Student: The binder covers a mostly helical surface of a bacterial transcriptional repressor, where arginines and lysines lie among threonines and hydrophobic side chains.

The target is: MKEIETILKAKGIRPTAVRLLVYKFMAKESLAMSLNDIEAAFGQTERTTLFRSLKLFEEKGLVHKIEDGSGIAKFALETAGENGANEKLHLHFHCSKCGETQCLTDQTIPNISLPKGFKATDANLVVKGLCDKCYQ

The starting minibinder is: SSRFQKEFEEIAKLYEEYEALSLDEIEARLKIAKKIVSKAEAVTQKLIDEGDNEAYNEFDNQMDNIGLDVGDIEDAIFYLEYGVDLRELQ

Computed backbone of the complex, before any changes:
């Protein structure tokens, strides 16, 4: 728990009890989590409290929000990144059968060139299909 | 001009009252702390329902400016009710 406190403090986040627990839960999961997914894991904690934690984490750069085409926002911890705009291009896979969304951090994403004068501030690549559990 | 200005002003007044209570006034502190959280939850629920991020961010910034972290108040409520800091149970 002190390690998690250090991580939160490094992002400028006061390590409240709920924030520590939400981070710990998300760190154990490789899947992107909706508010409903997190609420199901924390049955005694108010939905609004969980949402405020996610919103703060997003604001401070600890998580990123994922629009995977399901109409339900999902969140995943930011992976350690390095140089500039590459840190903001995230590959995600959305399974249309089970509804899970995975962050595919080990997959190579091609460079995307923009017309002269265009400046990217964010990018998201979502691949939709059937995951290994849902595809036979 | 902030959409949640009234809610913020109500919370700010409650927070001032909360801070003025002595630490051994447990019932009074608990009652006010719960009101603060309840009002913040109502604003948060409107963001969840409507998606008005700009208005919520203005509300949250005003809370930050007075040093109020709703998460700290929530931890305090648990301590006041059970006498144990949740962070120590982890």
């Amino acid at each position: 728990m002190k390690e998690i406190e250090t991580i939160l403090k490094a992002k400028g986040i006061r390590p409240t009890a709920v924030r520590l627990l939400v981070y710990k839960f998300m760190a154990k999961e490789s899947l992107a989590m909706s508010l409903n997914d997190i609420e199901a894991a924390f049955g005694q904690t108010e939905r609004t409290t969980l949402f405020r934690s996610l919103k703060l984490f997003e604001e401070k750069g600890l998580v990123h929000k994922i629009e995977d085409g399901s109409g339900i926002a999902k969140f995943a911890l930011e992976t350690a990144g390095e140089n500039g705009a590459n840190e903001k291009l995230h590959l995600h896979f959305h399974c249309s059968k089970c509804g899970e969304t995975q962050c595919l951090t080990d997959q190579t994403i091609p460079n995307i060139s923009l017309p002269k004068g265009f400046k990217a501030t964010d990018a998201n690549l979502v691949v939709k299909g059937l995951c290994d559990k849902c595809y036979q | 001009s902030s959409r949640f200005q009234k809610e913020f002003e109500e919370i700010a007044k409650l927070y001032e009252e909360y801070e003025a209570l002595s630490l051994d006034e447990i019932e009074a502190r608990l009652k006010i702390a719960k009101k603060i959280v309840s009002k913040a939850e109502a604003v948060t629920q409107k963001l969840i329902d409507e998606g008005d991020n700009e208005a919520y961010n203005e509300f949250d910034n005003q809370m930050d400016n007075i040093g109020l972290d709703v998460g700290d108040i929530e931890d305090a409520i648990f301590y006041l009710e059970y006498g144990v800091d949740l962070r120590e149970l982890q």

How should I read the comparisons?

Tutor: All structures and binding effects here are computed predictions, not experimental measurements. Each variant makes one swap in the binder and is compared with the baseline, the best design so far.

Student: What does p.Ile48Thr do?

Tutor: Binder Ile48, in helix 2, rests against target Thr48 and Phe51. The swap is disfavored by the calculation. No reliable pose emerges, but a smaller, more polar side chain probably covers that patch less well.

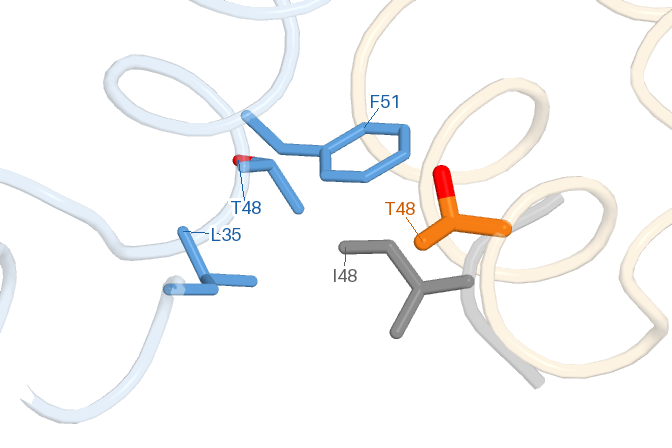
The p.Ile48Thr variant is laid onto the baseline pose, with the old side chain gray, the new one orange, and target Leu35, Thr48 and Phe51 blue. The close-ups each come from a single predicted structure, whose polar contacts are dashed; the text counts only contacts that most of the models share.

Student: And p.Tyr56Arg, in helix 3?

Tutor: Binder Tyr56 only grazes target Arg52 and Lys55. The variant scores far below the baseline and cannot be placed with confidence. Arginine may be repelled by those two positive neighbors.

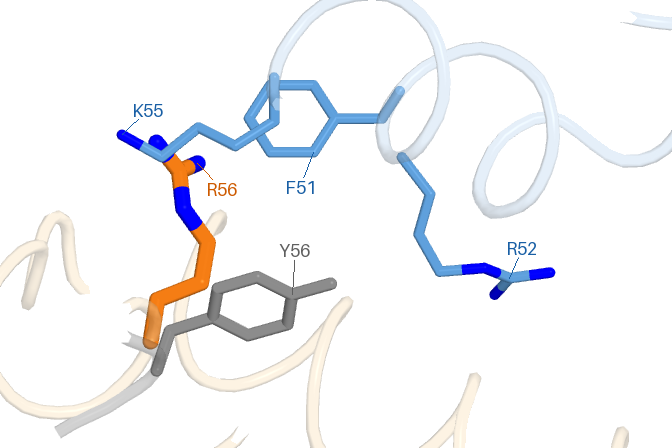
The p.Tyr56Arg variant is overlaid on the baseline pose beside target Phe51, Arg52 and Lys55.

Student: What about p.Glu74Ser, in helix 4?

Tutor: Binder Glu74 lies against target Thr49, hydrogen-bonds to it and forms a salt bridge with target Arg52. The modelled interaction gets much weaker, leaving the pose uncertain. Serine presumably lacks the charge and reach for that job.

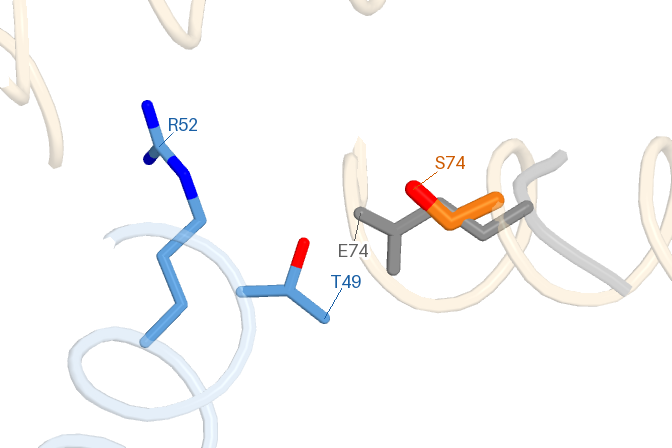
The p.Glu74Ser swap appears with target Thr49 and Arg52.

Student: How does p.Ala40Glu fare?

Tutor: Binder Ala40, in helix 2, hardly reaches target Arg52. This variant is predicted to bind more tightly and becomes the baseline. Glu40 lies along Arg52 and forms a salt bridge, the likely source of the gain. Other contacts shift too: binder Tyr56 settles against target Phe51 and Arg52, and binder Val70 meets Arg52. Meanwhile, binder Thr44 loses its packing and hydrogen bond with Arg52, and binder Leu47 leaves Phe51.

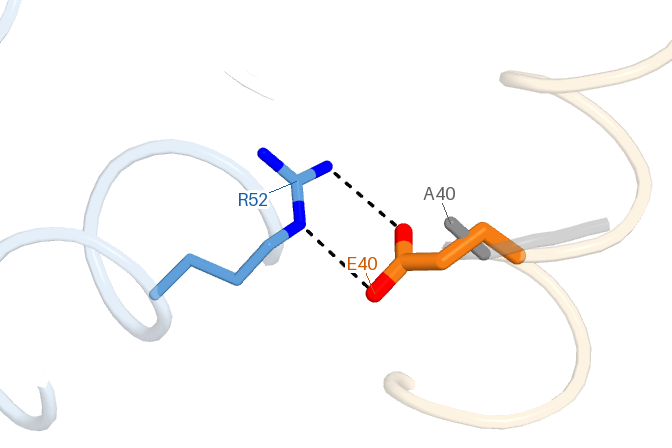
The p.Ala40Glu swap is shown beside target Arg52.

Student: What happens with p.Asp69Glu?

Tutor: Binder Asp69, in a loop, forms a salt bridge with target Arg19. The predicted effect is strongly negative. Glu69 keeps the bridge and binder Asp72 gains one to Arg19, but binder Tyr56 loses its packing against target Arg52, and binder Asp75 loses its hydrogen bond to the backbone of target Ala17. The extra methylene may nudge the surrounding interface out of position.

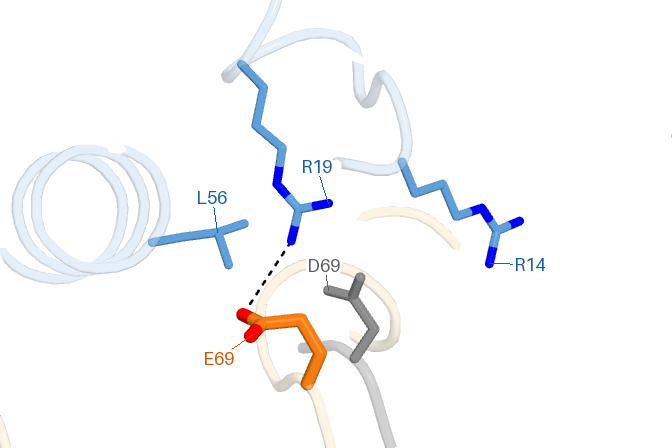
The p.Asp69Glu swap appears with target Arg14, Arg19 and Leu56.

Student: And p.Tyr56Leu?

Tutor: Binder Tyr56 now contacts target Phe51, Arg52 and Lys55. Leucine is heavily disfavored by the calculation, with no dependable pose. Hydrophobicity alone seems insufficient here, and the broad aromatic ring may be what fits.

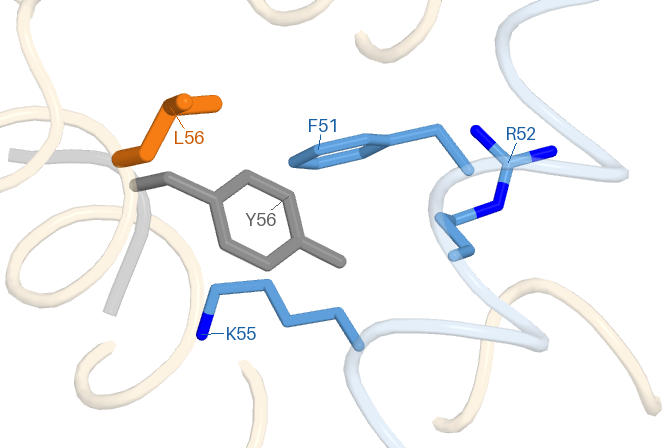
The p.Tyr56Leu swap is shown with target Phe51, Arg52 and Lys55.

Student: What does p.Asp75Gly do?

Tutor: Binder Asp75, in helix 4, touches target Thr16 and hydrogen-bonds to the backbone of target Ala17. The variant is predicted to bind far more weakly, and its placement is unresolved. Glycine has no side chain to make that bond and may also loosen the helix.

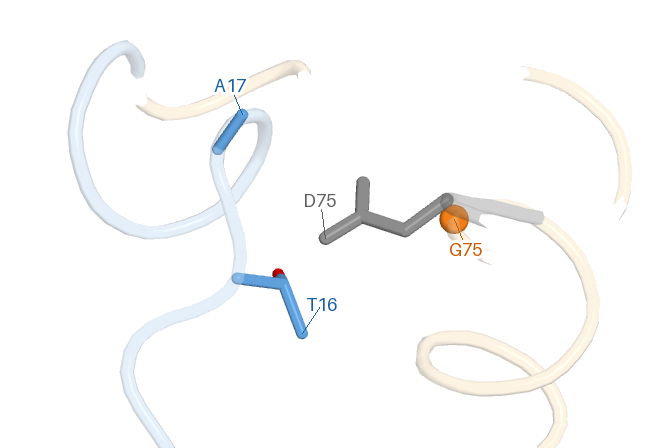
The p.Asp75Gly swap appears beside target Thr16 and Ala17.

Student: How about p.Glu41Asp, in helix 2?

Tutor: Binder Glu41 sits near target Glu46, another negative charge. The modelled interaction gets stronger, so Asp41 joins Glu40 in the baseline. It nestles against target Thr48, hydrogen-bonds to it and forms a salt bridge with target Arg52, although binder Tyr56 loses its packing against that arginine. The shorter acid apparently trades a repulsion for an attraction.

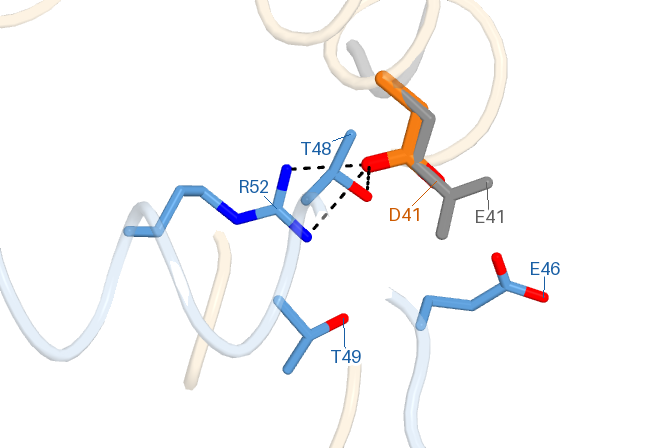
The p.Glu41Asp swap is shown with target Glu46, Thr48, Thr49 and Arg52.

Student: What comes of p.Asp75Glu?

Tutor: Binder Asp75 still meets target Thr16 and the backbone of Ala17. This variant scores below the baseline. Glutamate preserves both the packing and the hydrogen bond, so the contacts do not explain the drop.

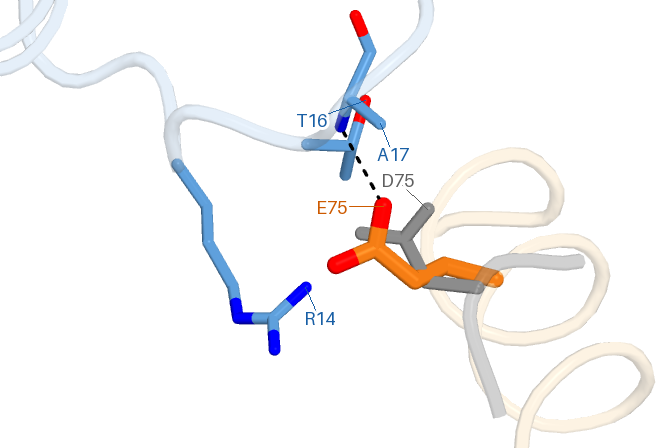
The p.Asp75Glu swap appears with target Arg14, Thr16 and Ala17.

Student: And p.Asp69Tyr?

Tutor: Binder Asp69 pairs with target Arg19. The calculation strongly disfavors tyrosine and yields no convincing pose. Lost charge may contribute, but glutamate also fares badly, suggesting that a short side chain matters here.

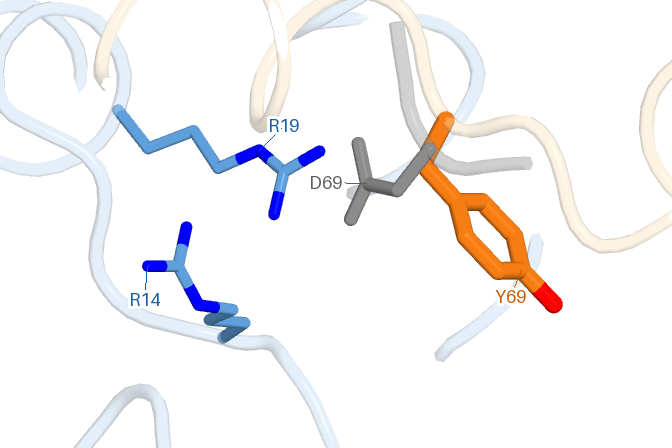
The p.Asp69Tyr swap is shown beside target Arg14 and Arg19.

Student: What does p.Glu74Asp change?

Tutor: It shortens the binder acid that links target Thr49 and Arg52. Predicted binding is much weaker, and the arrangement is uncertain. Since aspartate keeps the charge yet suffers as serine does, glutamate's reach is probably important.

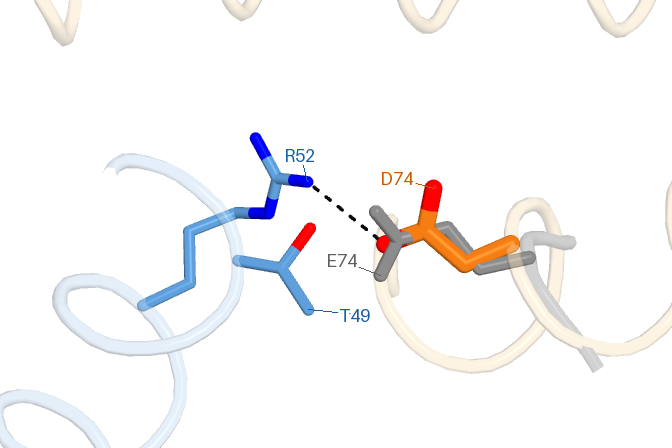
The p.Glu74Asp swap appears with target Thr49 and Arg52.

Student: What about p.Glu40Lys?

Tutor: Binder Glu40 lies along target Arg52 in a salt bridge. The swap has a large negative predicted effect, with no trustworthy pose. Reversing the charge likely turns attraction into repulsion.

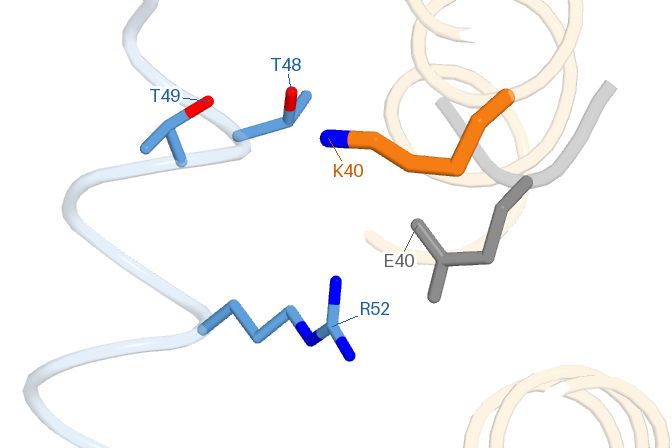
The p.Glu40Lys swap is shown with target Thr48, Thr49 and Arg52.

Student: How does p.Asp75Thr compare?

Tutor: Binder Asp75 touches target Thr16 and bonds to the Ala17 backbone. Threonine scores far below it, and the complex is poorly defined. A branched side chain with a hydroxyl may not reproduce aspartate's geometry against that backbone.

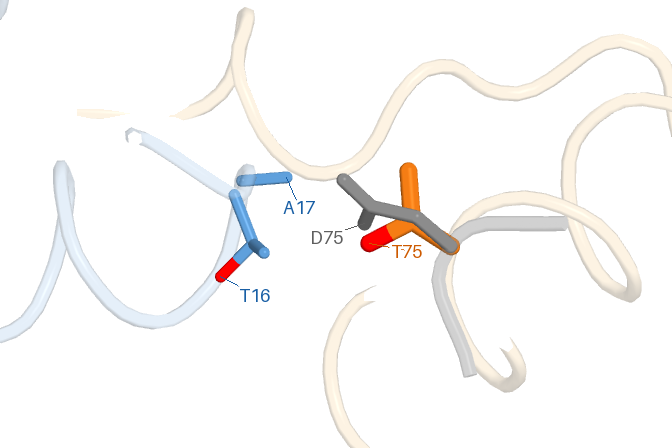
The p.Asp75Thr variant is laid onto the baseline pose near target Thr16 and Ala17.

Student: And p.Tyr56Arg on the current baseline?

Tutor: Here binder Tyr56 leans on target Phe51 and Lys55. The modelled interaction again gets much weaker, without a reliable pose. Taken with leucine, this suggests that losing the ring matters, beyond any charge repulsion.

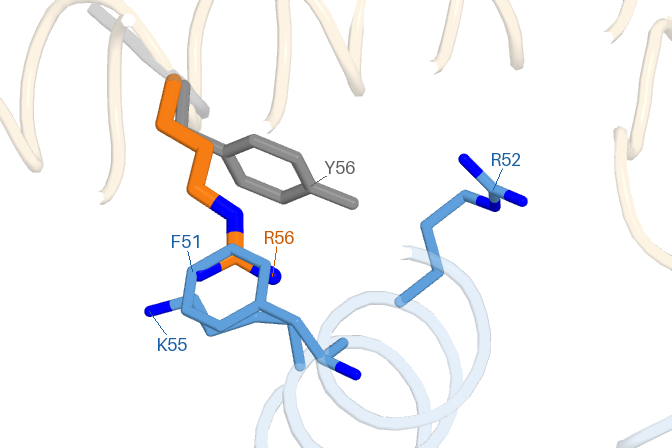
The p.Tyr56Arg variant is overlaid on the baseline pose with target Phe51, Arg52 and Lys55.

Student: What happens with p.Leu86Pro?

Tutor: Binder Leu86, in the loop near the C-terminus, touches target Ala17. The calculation favors the swap, and it enters the baseline. Pro86 touches the same residue, so the contacts offer no explanation. Proline might help by restricting the loop's flexibility.

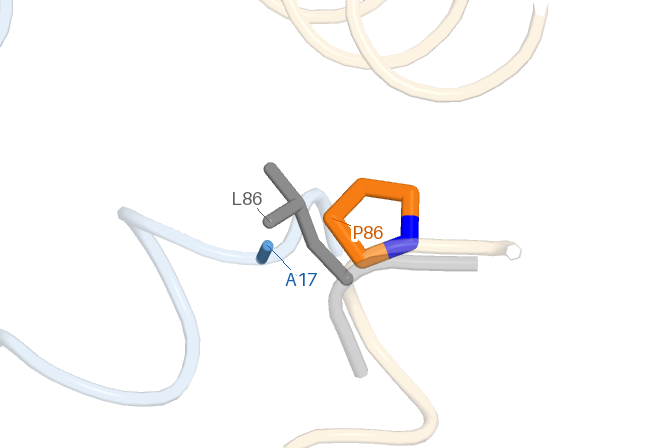
The p.Leu86Pro swap appears beside target Ala17.

Student: How about p.Asp72Glu?

Tutor: Binder Asp72, in helix 4, rests against target Arg14 and forms a salt bridge with it. Predicted binding is about the same, so the baseline keeps aspartate. Glu72 makes the same contacts, perhaps because the flexible arginine accommodates either length.

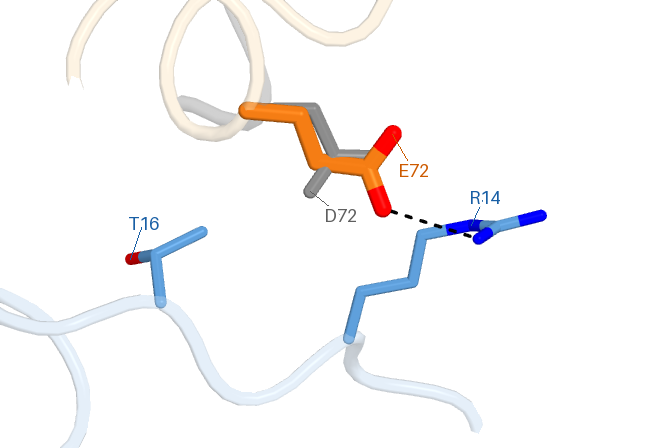
The p.Asp72Glu swap is shown with target Arg14 and Thr16.

Student: And p.Asn53Glu?

Tutor: Binder Asn53, in helix 3, just brushes target Lys55 and Lys65. The predicted effect is roughly neutral, and asparagine stays. Glu53 lies against Lys55 and forms salt bridges with both lysines, but also approaches target Glu58. That repulsion may offset the attractions.

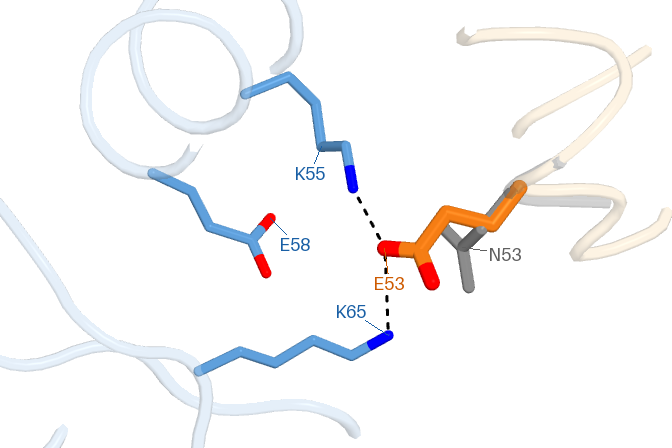
The p.Asn53Glu swap appears with target Lys55, Glu58 and Lys65.

Student: Which design is best overall?

Tutor: The one carrying p.Ala40Glu, p.Glu41Asp and p.Leu86Pro. It scores far above the start and has a confidently predicted interface.

Its sequence is: SSRFQKEFEEIAKLYEEYEALSLDEIEARLKIAKKIVSKEDAVTQKLIDEGDNEAYNEFDNQMDNIGLDVGDIEDAIFYLEYGVDPRELQ

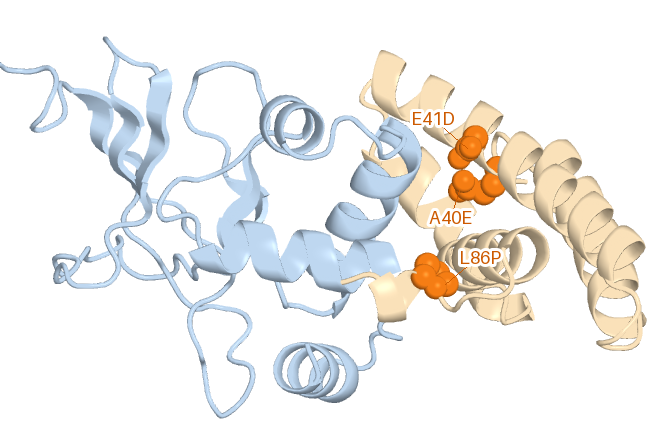
The whole final complex shows the target in pale blue and the binder in pale orange, with side chains that differ from the start as orange spheres.

Student: So what does this target want from a binder?

Tutor: The predictions favor acids of particular lengths facing its arginines. Binder Glu40, Asp41 and Glu74 surround target Arg52, binder Asp69 pairs with target Arg19, and binder Asp75 bonds to the backbone of target Ala17. Either acid serves at binder position 72, opposite target Arg14. They also favor the binder's hydrophobic Ile48 and aromatic Tyr56 against target Phe51, and proline at binder position 86.

In the binder, the predictions argue against positive charge at 40 or 56, losing the ring at 56, a small polar residue at 48, shortening Glu74, and replacing Asp69 or Asp75, even with glutamate. Extra salt bridges beside a like charge, as at 53, may bring no predicted gain.